User: The target is acylphosphatase from Methylococcaceae.
Target sequence: MNTIHIIVSGRVQGVYFRAHTKKQAIKQGITGFVSNKKDGSVEIVACANQQSLDSFVSWCNKGPLLAKVSNVLVNDHSITESFTQFEIR
Starting nanobody, the first template, numbered straight along the chain: EVQLVESGGGLVQTGDSLRLSCAASGSISSDGIWAWFRQAPGKQRELVARVKNPDNIYYADFAKVRFTISRDTAKQTVYLQMSSLRPEDTAVYYCAVVDPYGGYWGQGTQVTVSS

This is the structural model for those sequences.
């Protein structure tokens, strides 16, 4: 089980990115959260096994059909918080 | 099962106008974002315009002056009014909708603009 921090940049807000991220996360057994940042990017914290995280990051490079993702930045995240579900914040 | 059905495409001459329509069968959330995309031969599909409500509309640069997107929420229909058509507007035009529950594509309608 790993936790990663993801920043998704591009035309990614106002296209239901967060709603579709939650749907994808539940499908792949991922816990954590997604939120819109003030700079126009989408922030995700995702906790799962590495196979699920790799697949989830692959999805983040595409997003929902109206999104135009220009960059996905992934870093390992400190595990000071535990998650039991995937939330939209 | 949502299906999107485009209509209004065809063969026109440079300078003509054309109105595309797209209607949904099945339920789309009233919060849906409706869009038109196009794909010319040998090119990638590109966004033409999208609309959520009258205060939330986006046009690609090539469409800003000549095209107008609108929707009729009661009829679950989106329109694309195209004016001053040029041969480079020749493409298959696709309707699309995204809402919190899913994303949907139409089958496309051909627009061909002759010189």
């Amino acid at each position: 089980m790993n936790t990663i921090h993801i920043i998704v940049s591009g035309r990614v807000q106002g296209v239901y990115f967060r709603a579709h991220t939650k749907k994808q996360a539940i499908k792949q057994g991922i816990t954590g959260f997604v939120s819109n940042k003030k700079d126009g990017s989408v922030e995700i914290v995702a906790c799962a096994n590495q196979q699920s995280l790799d697949s989830f990051v692959s999805w983040c490079n595409k997003g929902p059909l109206l999104a135009k993702v220009s960059n996905v930045l992934v870093n390992d995240h400190s595990i000071t918080e535990s998650f039991t579900q995937f939330e939209i914040r | 099962e949502v299906q999107l059905v485009e209509s209004g495409g065809g063969l026109v001459q440079t300078g003509d106008s054309l109105r595309l329509s797209c209607a949904a069968s099945g339920s789309i959330s009233s919060d849906g974002i409706w869009a038109w995309f196009r794909q010319a031969p040998g090119k990638q599909r590109e966004l033409v315009a999208r609309v959520k409500n009258p205060d939330n509309i986006y046009y690609a640069d090539f469409a800003k002056v000549r095209f107008t997107i609108s929707r009729d929420t009661a009829k679950q229909t989106v329109y694309l009014q195209m004016s001053s058509l040029r041969p480079e507007d020749t493409a298959v035009y696709y309707c699309a909708v995204v809402d919190p529950y899913g994303g949907y594509w139409g089958q496309g309608t051909q627009v061909t603009v002759s010189s």
Everything here about structure and binding is calculated; none of it has been measured. Start with p.Ala35Gly/p.Tyr101Gly, one substitution in CDR1 and one in CDR3. How does that mutant fare?

Expert: It is predicted to be severely damaging, so the template stays as it is. There, the backbone of binder Tyr101 hydrogen-bonds to target Lys23, while Ala35 only grazes target Leu66. The mutant's modelled complex is too uncertain to show what replaces those contacts. Glycine's extra flexibility may loosen both loops, but the two substitutions can't be separated.

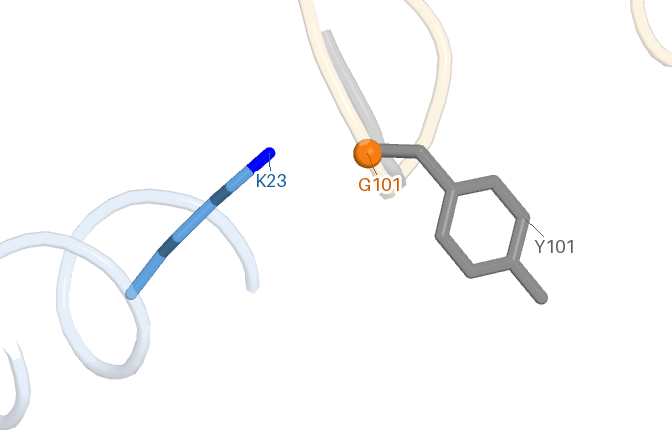
Close-up of p.Tyr101Gly near target Lys23, with the old side chain in gray, the new one in orange and the target in blue. Dashes in these pictures mark polar contacts in a single prediction; the discussion ignores those that don't recur across predictions.

User: Next is p.Arg50Asp in CDR2. What does swapping a basic residue for an acidic one do?

Expert: The predicted effect is positive, and Asp50 enters the template. Arg50 sits near target Arg11, two positive charges facing each other. Asp50 instead forms a salt bridge with Arg11 and also rests against target Leu66. The likely reason is simple: repulsion gives way to attraction. As the only change, it can take the credit.

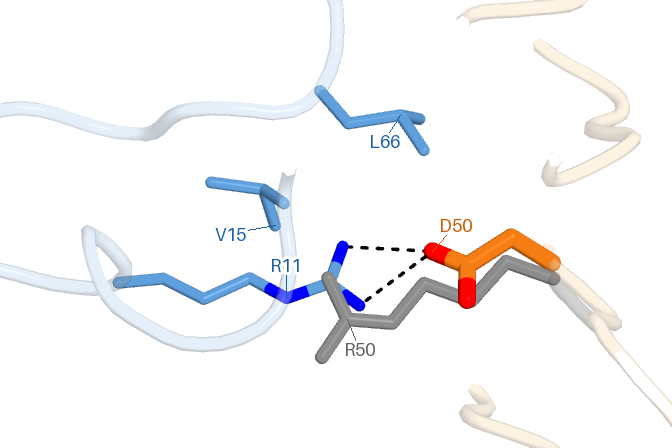
Close-up of p.Arg50Asp with target Arg11, Val15 and Leu66.

User: On that new template, consider p.Val97Asp/p.Pro100Phe, both in CDR3. Val97 lies at the edge of target Leu65, and Pro100 sits against target Tyr16.

Expert: This mutant ranks far lower than the template and is dropped. Phe100 actually reaches more of the target, touching Tyr16, Ala19 and Ile88. Meanwhile Asp97 has no lasting contact, and Asp50 no longer touches Leu66. A charged side chain probably suits the surroundings of nonpolar Leu65 poorly, though the pair doesn't show which substitution does the harm. More contact at one position is clearly no guarantee of a better score.

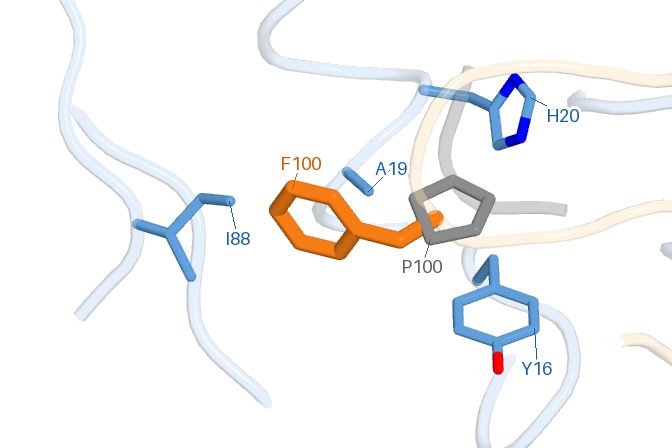
Close-up of p.Pro100Phe with target Tyr16, Ala19, His20 and Ile88.

User: What about four at once: p.Asp31Glu/p.Tyr58Val/p.Val98Arg/p.Tyr104Leu, spread over all three CDRs?

Expert: By the score it is far inferior, and the template is unchanged. In the template, the backbone of Asp31 hydrogen-bonds to target Tyr16, Tyr58 lies against Arg11, Val98 fits among His20, Leu65 and Leu66, and Tyr104 is marginal to Leu65. The model of the mutant is not reliable enough to trace their fates. Placing charged Arg98 among leucines is a plausible cost, but the blame can't be assigned within the group.

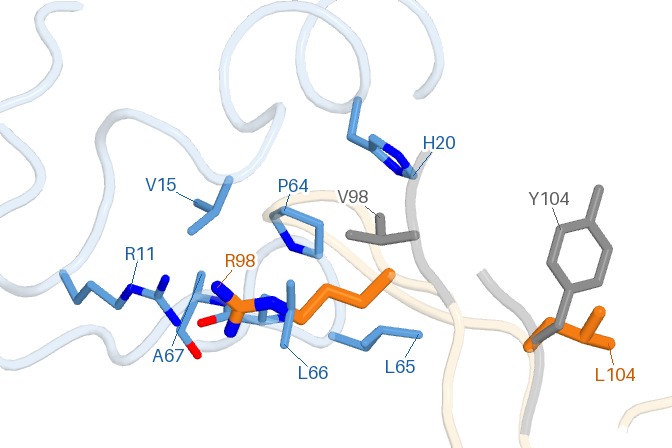
Close-up of p.Val98Arg and p.Tyr104Leu, laid onto the earlier design's pose, with target Arg11, Val15, His20, Pro64, Leu65, Leu66 and Ala67.

User: Now a set that stays largely hydrophobic: p.Ile33Val/p.Val97Met/p.Val98Leu/p.Tyr104Phe. Ile33 is in CDR1, the others in CDR3.

Expert: That mutant is also predicted to be strongly damaging, and it isn't kept. Val33 still meets target Tyr16 and Leu66, as Ile33 does. Leu98, however, keeps only Leu66 and gives up His20 and Leu65. Met97 and Phe104 hold no lasting contact, Phe37 leaves Leu66, and the backbone bond from Asp99 to His20 disappears. Perhaps the altered side-chain sizes disturb the packing, so that being hydrophobic is not enough. The four effects remain entangled.

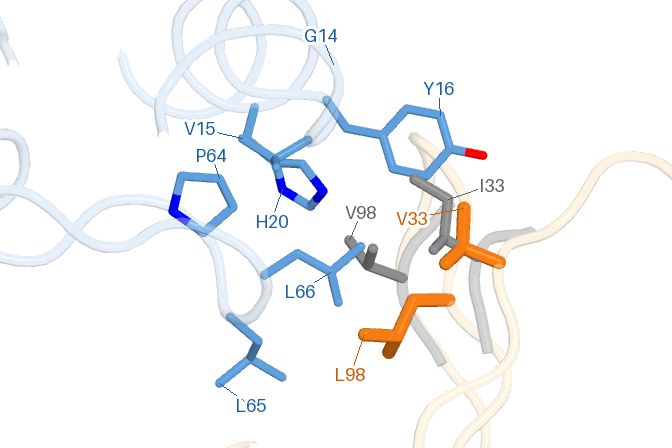
Close-up of p.Val98Leu and p.Ile33Val with target Gly14, Val15, Tyr16, His20, Pro64, Leu65 and Leu66.

User: And p.Tyr58Phe/p.Gly102Pro? The first removes a hydroxyl in CDR2; the second puts a proline into CDR3.

Expert: The mutant ranks far below the template, which stands. Tyr58 lies against target Arg11, and Gly102 has only slight contact with His20 and Lys23. The new complex isn't modelled with enough confidence to compare contacts. Proline's rigidity may not suit the loop at position 102, but the loss can't be pinned on either substitution.

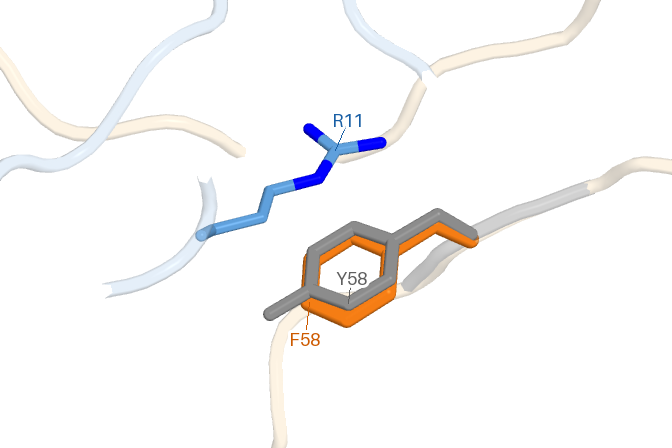
Close-up of p.Tyr58Phe, laid onto the earlier design's pose, with target Arg11.

User: Take p.Val98Asp alone, then. Can an acid work at the CDR3 position that sits among His20, Leu65 and Leu66?

Expert: It is inferior by the score, so Val98 remains. Asp98 gains a hydrogen bond to target His20 and still touches the same three residues, yet Asp50 loses its contact with Leu66. A likely explanation is that a charge beside two leucines costs more than the new bond returns. Here the substitution stands alone, so the drop belongs to it.

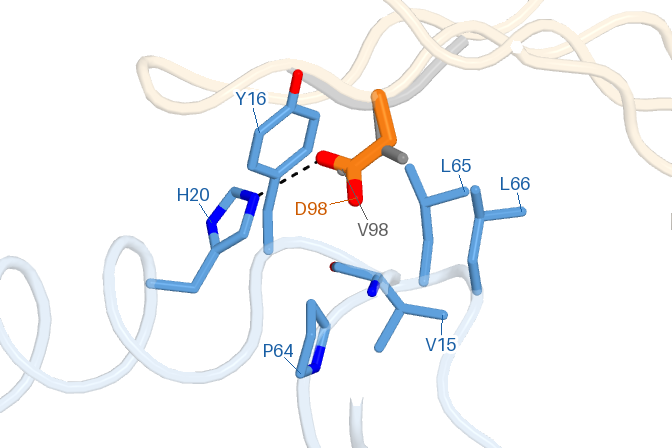
Close-up of p.Val98Asp with target Val15, Tyr16, His20, Pro64, Leu65 and Leu66.

User: How does p.Pro100Ala/p.Tyr104Phe do, both in CDR3?

Expert: It is predicted to be tolerated, scoring about level with the template, and is not carried forward. Ala100 still rests against target Tyr16, as Pro100 does, and Phe104 keeps the same slight touch on Leu65 that Tyr104 has. With the contacts preserved, a flat result is unsurprising. Neither the proline ring nor the Tyr104 hydroxyl appears essential, at least in this pairing.

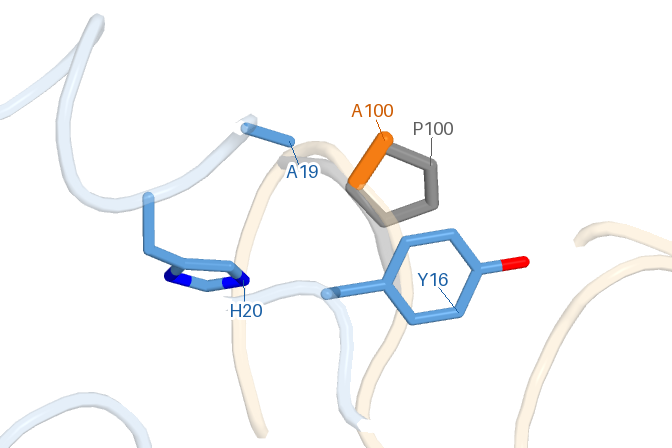
Close-up of p.Pro100Ala with target Tyr16, Ala19 and His20.

User: Back to CDR2: p.Asp50Gly, which strips the side chain from position 50.

Expert: The predicted effect is negative, and Asp50 stays. Gly50 has no lasting contact with the target, so both the salt bridge to Arg11 and the contact with Leu66 are gone. The probable reason is the loss of the negative charge opposite Arg11. As a single substitution, this supports the earlier finding that an acid belongs here.

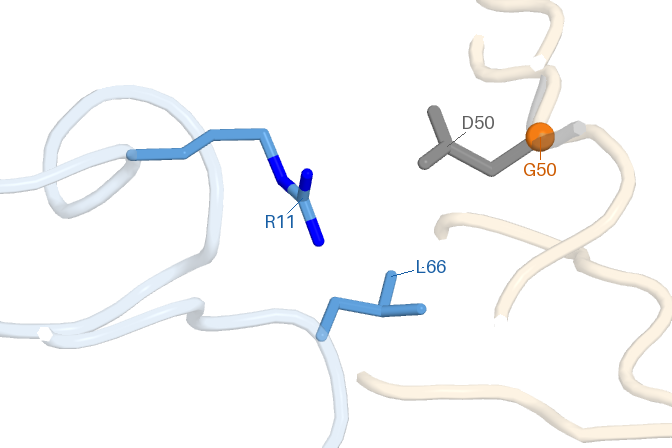
Close-up of p.Asp50Gly with target Arg11 and Leu66.

User: What about p.Ile33Leu in CDR1? The two side chains have the same atoms, branched differently.

Expert: Despite that similarity, it is predicted to be highly damaging, and Ile33 is retained. Ile33 meets target Tyr16 and Leu66; Leu33 meets Val15 and Leu66 instead. Asp31 gains a hydrogen bond to Tyr16 and Ala35 moves onto Leu66, but Asp50 loses its touch on Leu66. Since hydrophobicity barely changes, shape is the likelier issue. The size of the drop is still more than these contacts explain.

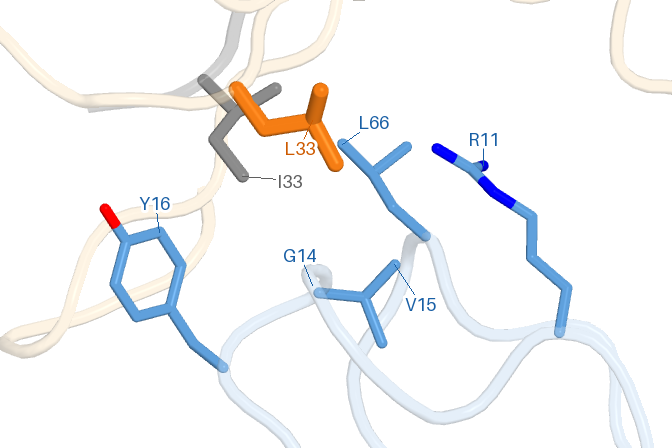
Close-up of p.Ile33Leu with target Arg11, Gly14, Val15, Tyr16 and Leu66.

User: Then p.Lys52Met, also in CDR2, where a charged side chain becomes a neutral one.

Expert: It is tolerated, with a score about equal to the template's, and the template keeps Lys52. The lysine hydrogen-bonds to target Tyr16, whereas Met52 lies against the same tyrosine. Nonpolar contact with the aromatic ring may roughly make up for the lost bond. Tyr16 seems able to accept either kind of partner at this position.

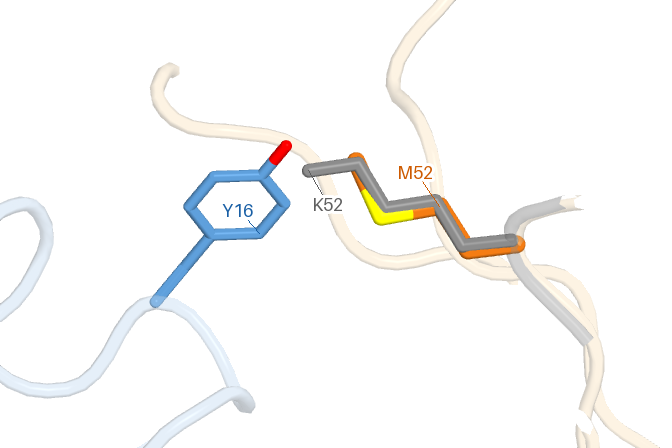
Close-up of p.Lys52Met with target Tyr16.

User: Next, p.Pro100Ala/p.Tyr101Glu in CDR3. Tyr101 reaches target Lys23 through its backbone only.

Expert: This mutant is superior by the score and becomes the template. Glu101 forms a salt bridge with Lys23 in place of the backbone bond, Ala100 stays on Tyr16, and Val98 now touches Tyr16 too. Opposite charges meeting at Lys23 offer a reasonable explanation. Because Pro100Ala makes little difference alongside Tyr104Phe, Glu101 is the stronger candidate for the gain, but it was not tried alone.

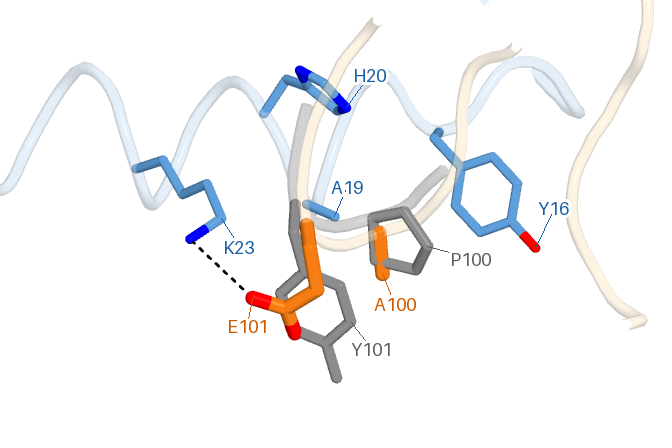
Close-up of p.Pro100Ala and p.Tyr101Glu with target Tyr16, Ala19, His20 and Lys23.

User: With Ala100 and Glu101 in place, try p.Asp31Leu/p.Asp99Lys, in CDR1 and CDR3.

Expert: It ranks far lower and is left out. Leu31 preserves the backbone hydrogen bond to target Tyr16, which doesn't depend on the side chain. Lys99 loses the backbone bond to His20 and only skims Tyr16 and His20. Val98 also leaves both of those residues, and Ala96 leaves Leu65. Leu47 gains contact with Leu66, and Glu101 a backbone bond to Lys23, without rescuing the score. The reversed charge at 99 may disturb this stretch of CDR3, but Leu31 can't be cleared.

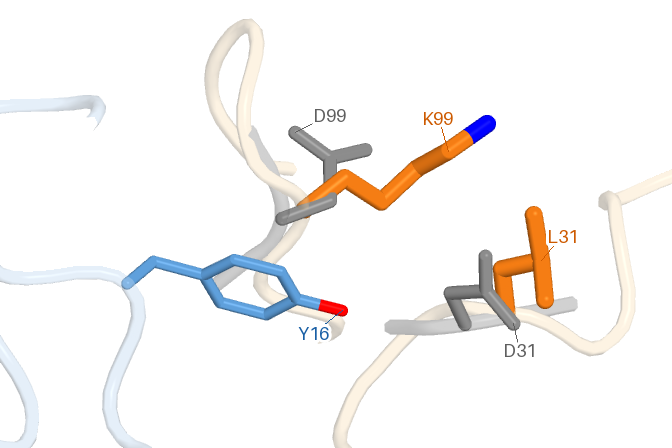
Close-up of p.Asp99Lys and p.Asp31Leu with target Tyr16.

User: How about the small step p.Gly32Ala in CDR1?

Expert: It is predicted to be damaging, and Gly32 stays for now. Position 32 only brushes target Tyr16, before and after. The differences lie elsewhere: Ala96 loses Leu65 and Val98 loses His20. The added methyl group may shift the neighboring loops a little, an indirect effect that the contacts suggest but don't prove.

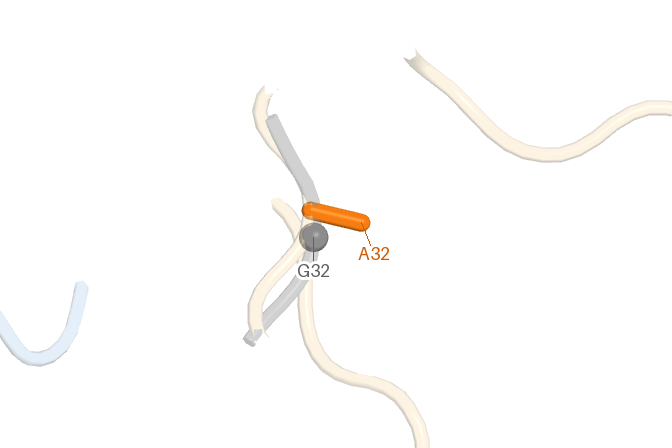
Close-up of p.Gly32Ala, where no target residue is close enough to be drawn.

User: And p.Ile33Val/p.Asp50Leu/p.Tyr58Phe/p.Tyr104Val, again across all three CDRs?

Expert: The score places it below the template, so none of the four is kept. Val33 holds on to target Tyr16 and Leu66, and Val104 keeps its faint touch on Leu65. Leu50 and Phe58, by contrast, are both reduced to slight contact with Arg11. Phe37 and Ala96 leave Leu65, Val98 leaves Tyr16, and Ala35 gains Leu66. The clearest likely cost is that Leu50 can't form a salt bridge, though the others may contribute.

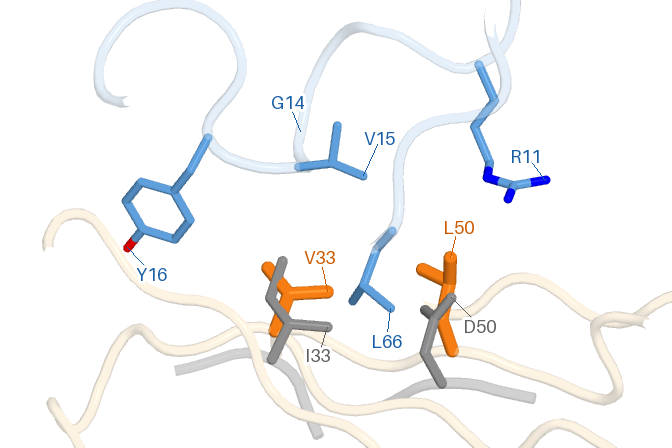
Close-up of p.Ile33Val and p.Asp50Leu with target Arg11, Gly14, Val15, Tyr16 and Leu66.

User: Now a CDR1 cluster: p.Ser30Arg/p.Asp31Glu/p.Gly32Ala/p.Trp34Tyr.

Expert: It is predicted to be advantageous, and all four substitutions join the template. Contacts with the target hardly differ: Glu31 keeps the backbone bond to Tyr16, Ala32 brushes the same residue, and positions 30 and 34 have no lasting contact before or after. The contacts therefore don't explain the gain. Gly32Ala is unfavorable by itself, so its effect seems to depend on its neighbors, and no one member can be credited.

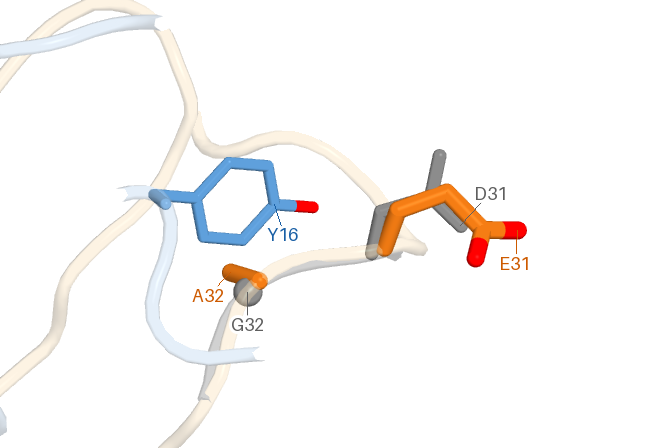
Close-up of p.Asp31Glu and p.Gly32Ala with target Tyr16.

User: From there, what does p.Asp50Arg/p.Glu101Tyr do? It puts the starting residues back at both positions.

Expert: It is predicted to be very damaging, and the template keeps Asp50 and Glu101. Arg50 again brings a positive charge close to target Arg11, and Tyr101 returns to a backbone hydrogen bond with Lys23. Both salt bridges vanish, Phe37 leaves Leu65, and Tyr58 leaves Arg11. Losing two opposite-charge pairings together is the likely reason, though their shares can't be divided.

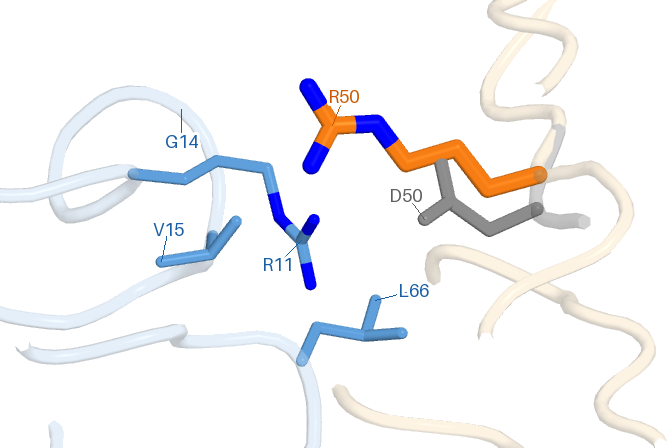
Close-up of p.Asp50Arg with target Arg11, Gly14, Val15 and Leu66.

User: So which design ranks highest overall, and how does it compare with the start?

Expert: It is the current template, p.Ser30Arg/p.Asp31Glu/p.Gly32Ala/p.Trp34Tyr/p.Arg50Asp/p.Pro100Ala/p.Tyr101Glu. It ranks far higher than the starting nanobody, and its interface is modelled with confidence.
Best-ranked design: EVQLVESGGGLVQTGDSLRLSCAASGSISREAIYAWFRQAPGKQRELVADVKNPDNIYYADFAKVRFTISRDTAKQTVYLQMSSLRPEDTAVYYCAVVDAEGGYWGQGTQVTVSS

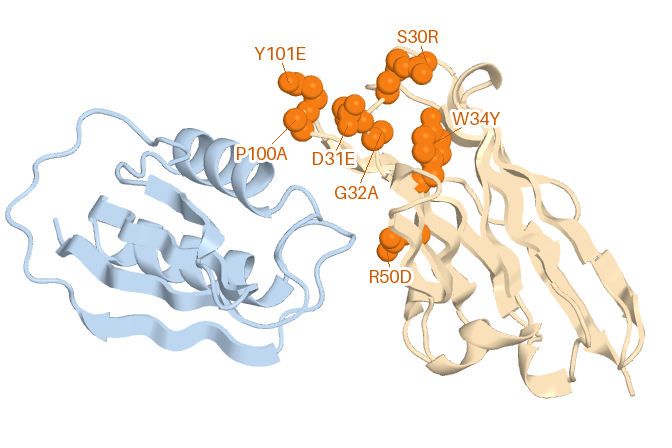
The whole final complex, with the target in pale blue, the binder in pale orange and the side chains that differ from the start as orange spheres.

User: What does this target want from a binder?

Expert: The predictions favor acids opposite its basic residues and compact hydrophobic side chains against its leucines. Position 50 has the firmest support: aspartate pairs with target Arg11, glycine alone is worse, and leucine and arginine both appear in losing mutants. At 101, glutamate facing Lys23 looks favorable, though it was only tried with other changes.

Position 33 favors isoleucine against Tyr16 and Leu66. Leucine alone is sharply worse, while valine appears only in losing combinations. Position 98 favors valine among Tyr16, His20, Leu65 and Leu66. Aspartate alone is worse there, and arginine and leucine fare badly in company. Phe37 and Trp105, never varied, complete the contact with the leucines.

Backbone bonds from positions 31 and 99 to Tyr16 and His20 depend on loop shape, so substitutions there call for care. Tyr58 beside Arg11 is worth keeping provisionally, since its replacements appear only in losing groups. There is more freedom at 52, where methionine matches lysine, and probably at 100, where alanine serves as well as proline.

The predictions advise against positive charge near Arg11, charge among the leucines, and glycine or proline introduced into CDR3, although that last warning rests on combined changes. The CDR1 cluster is best treated as a unit, because its benefit is unexplained and one member is unfavorable alone.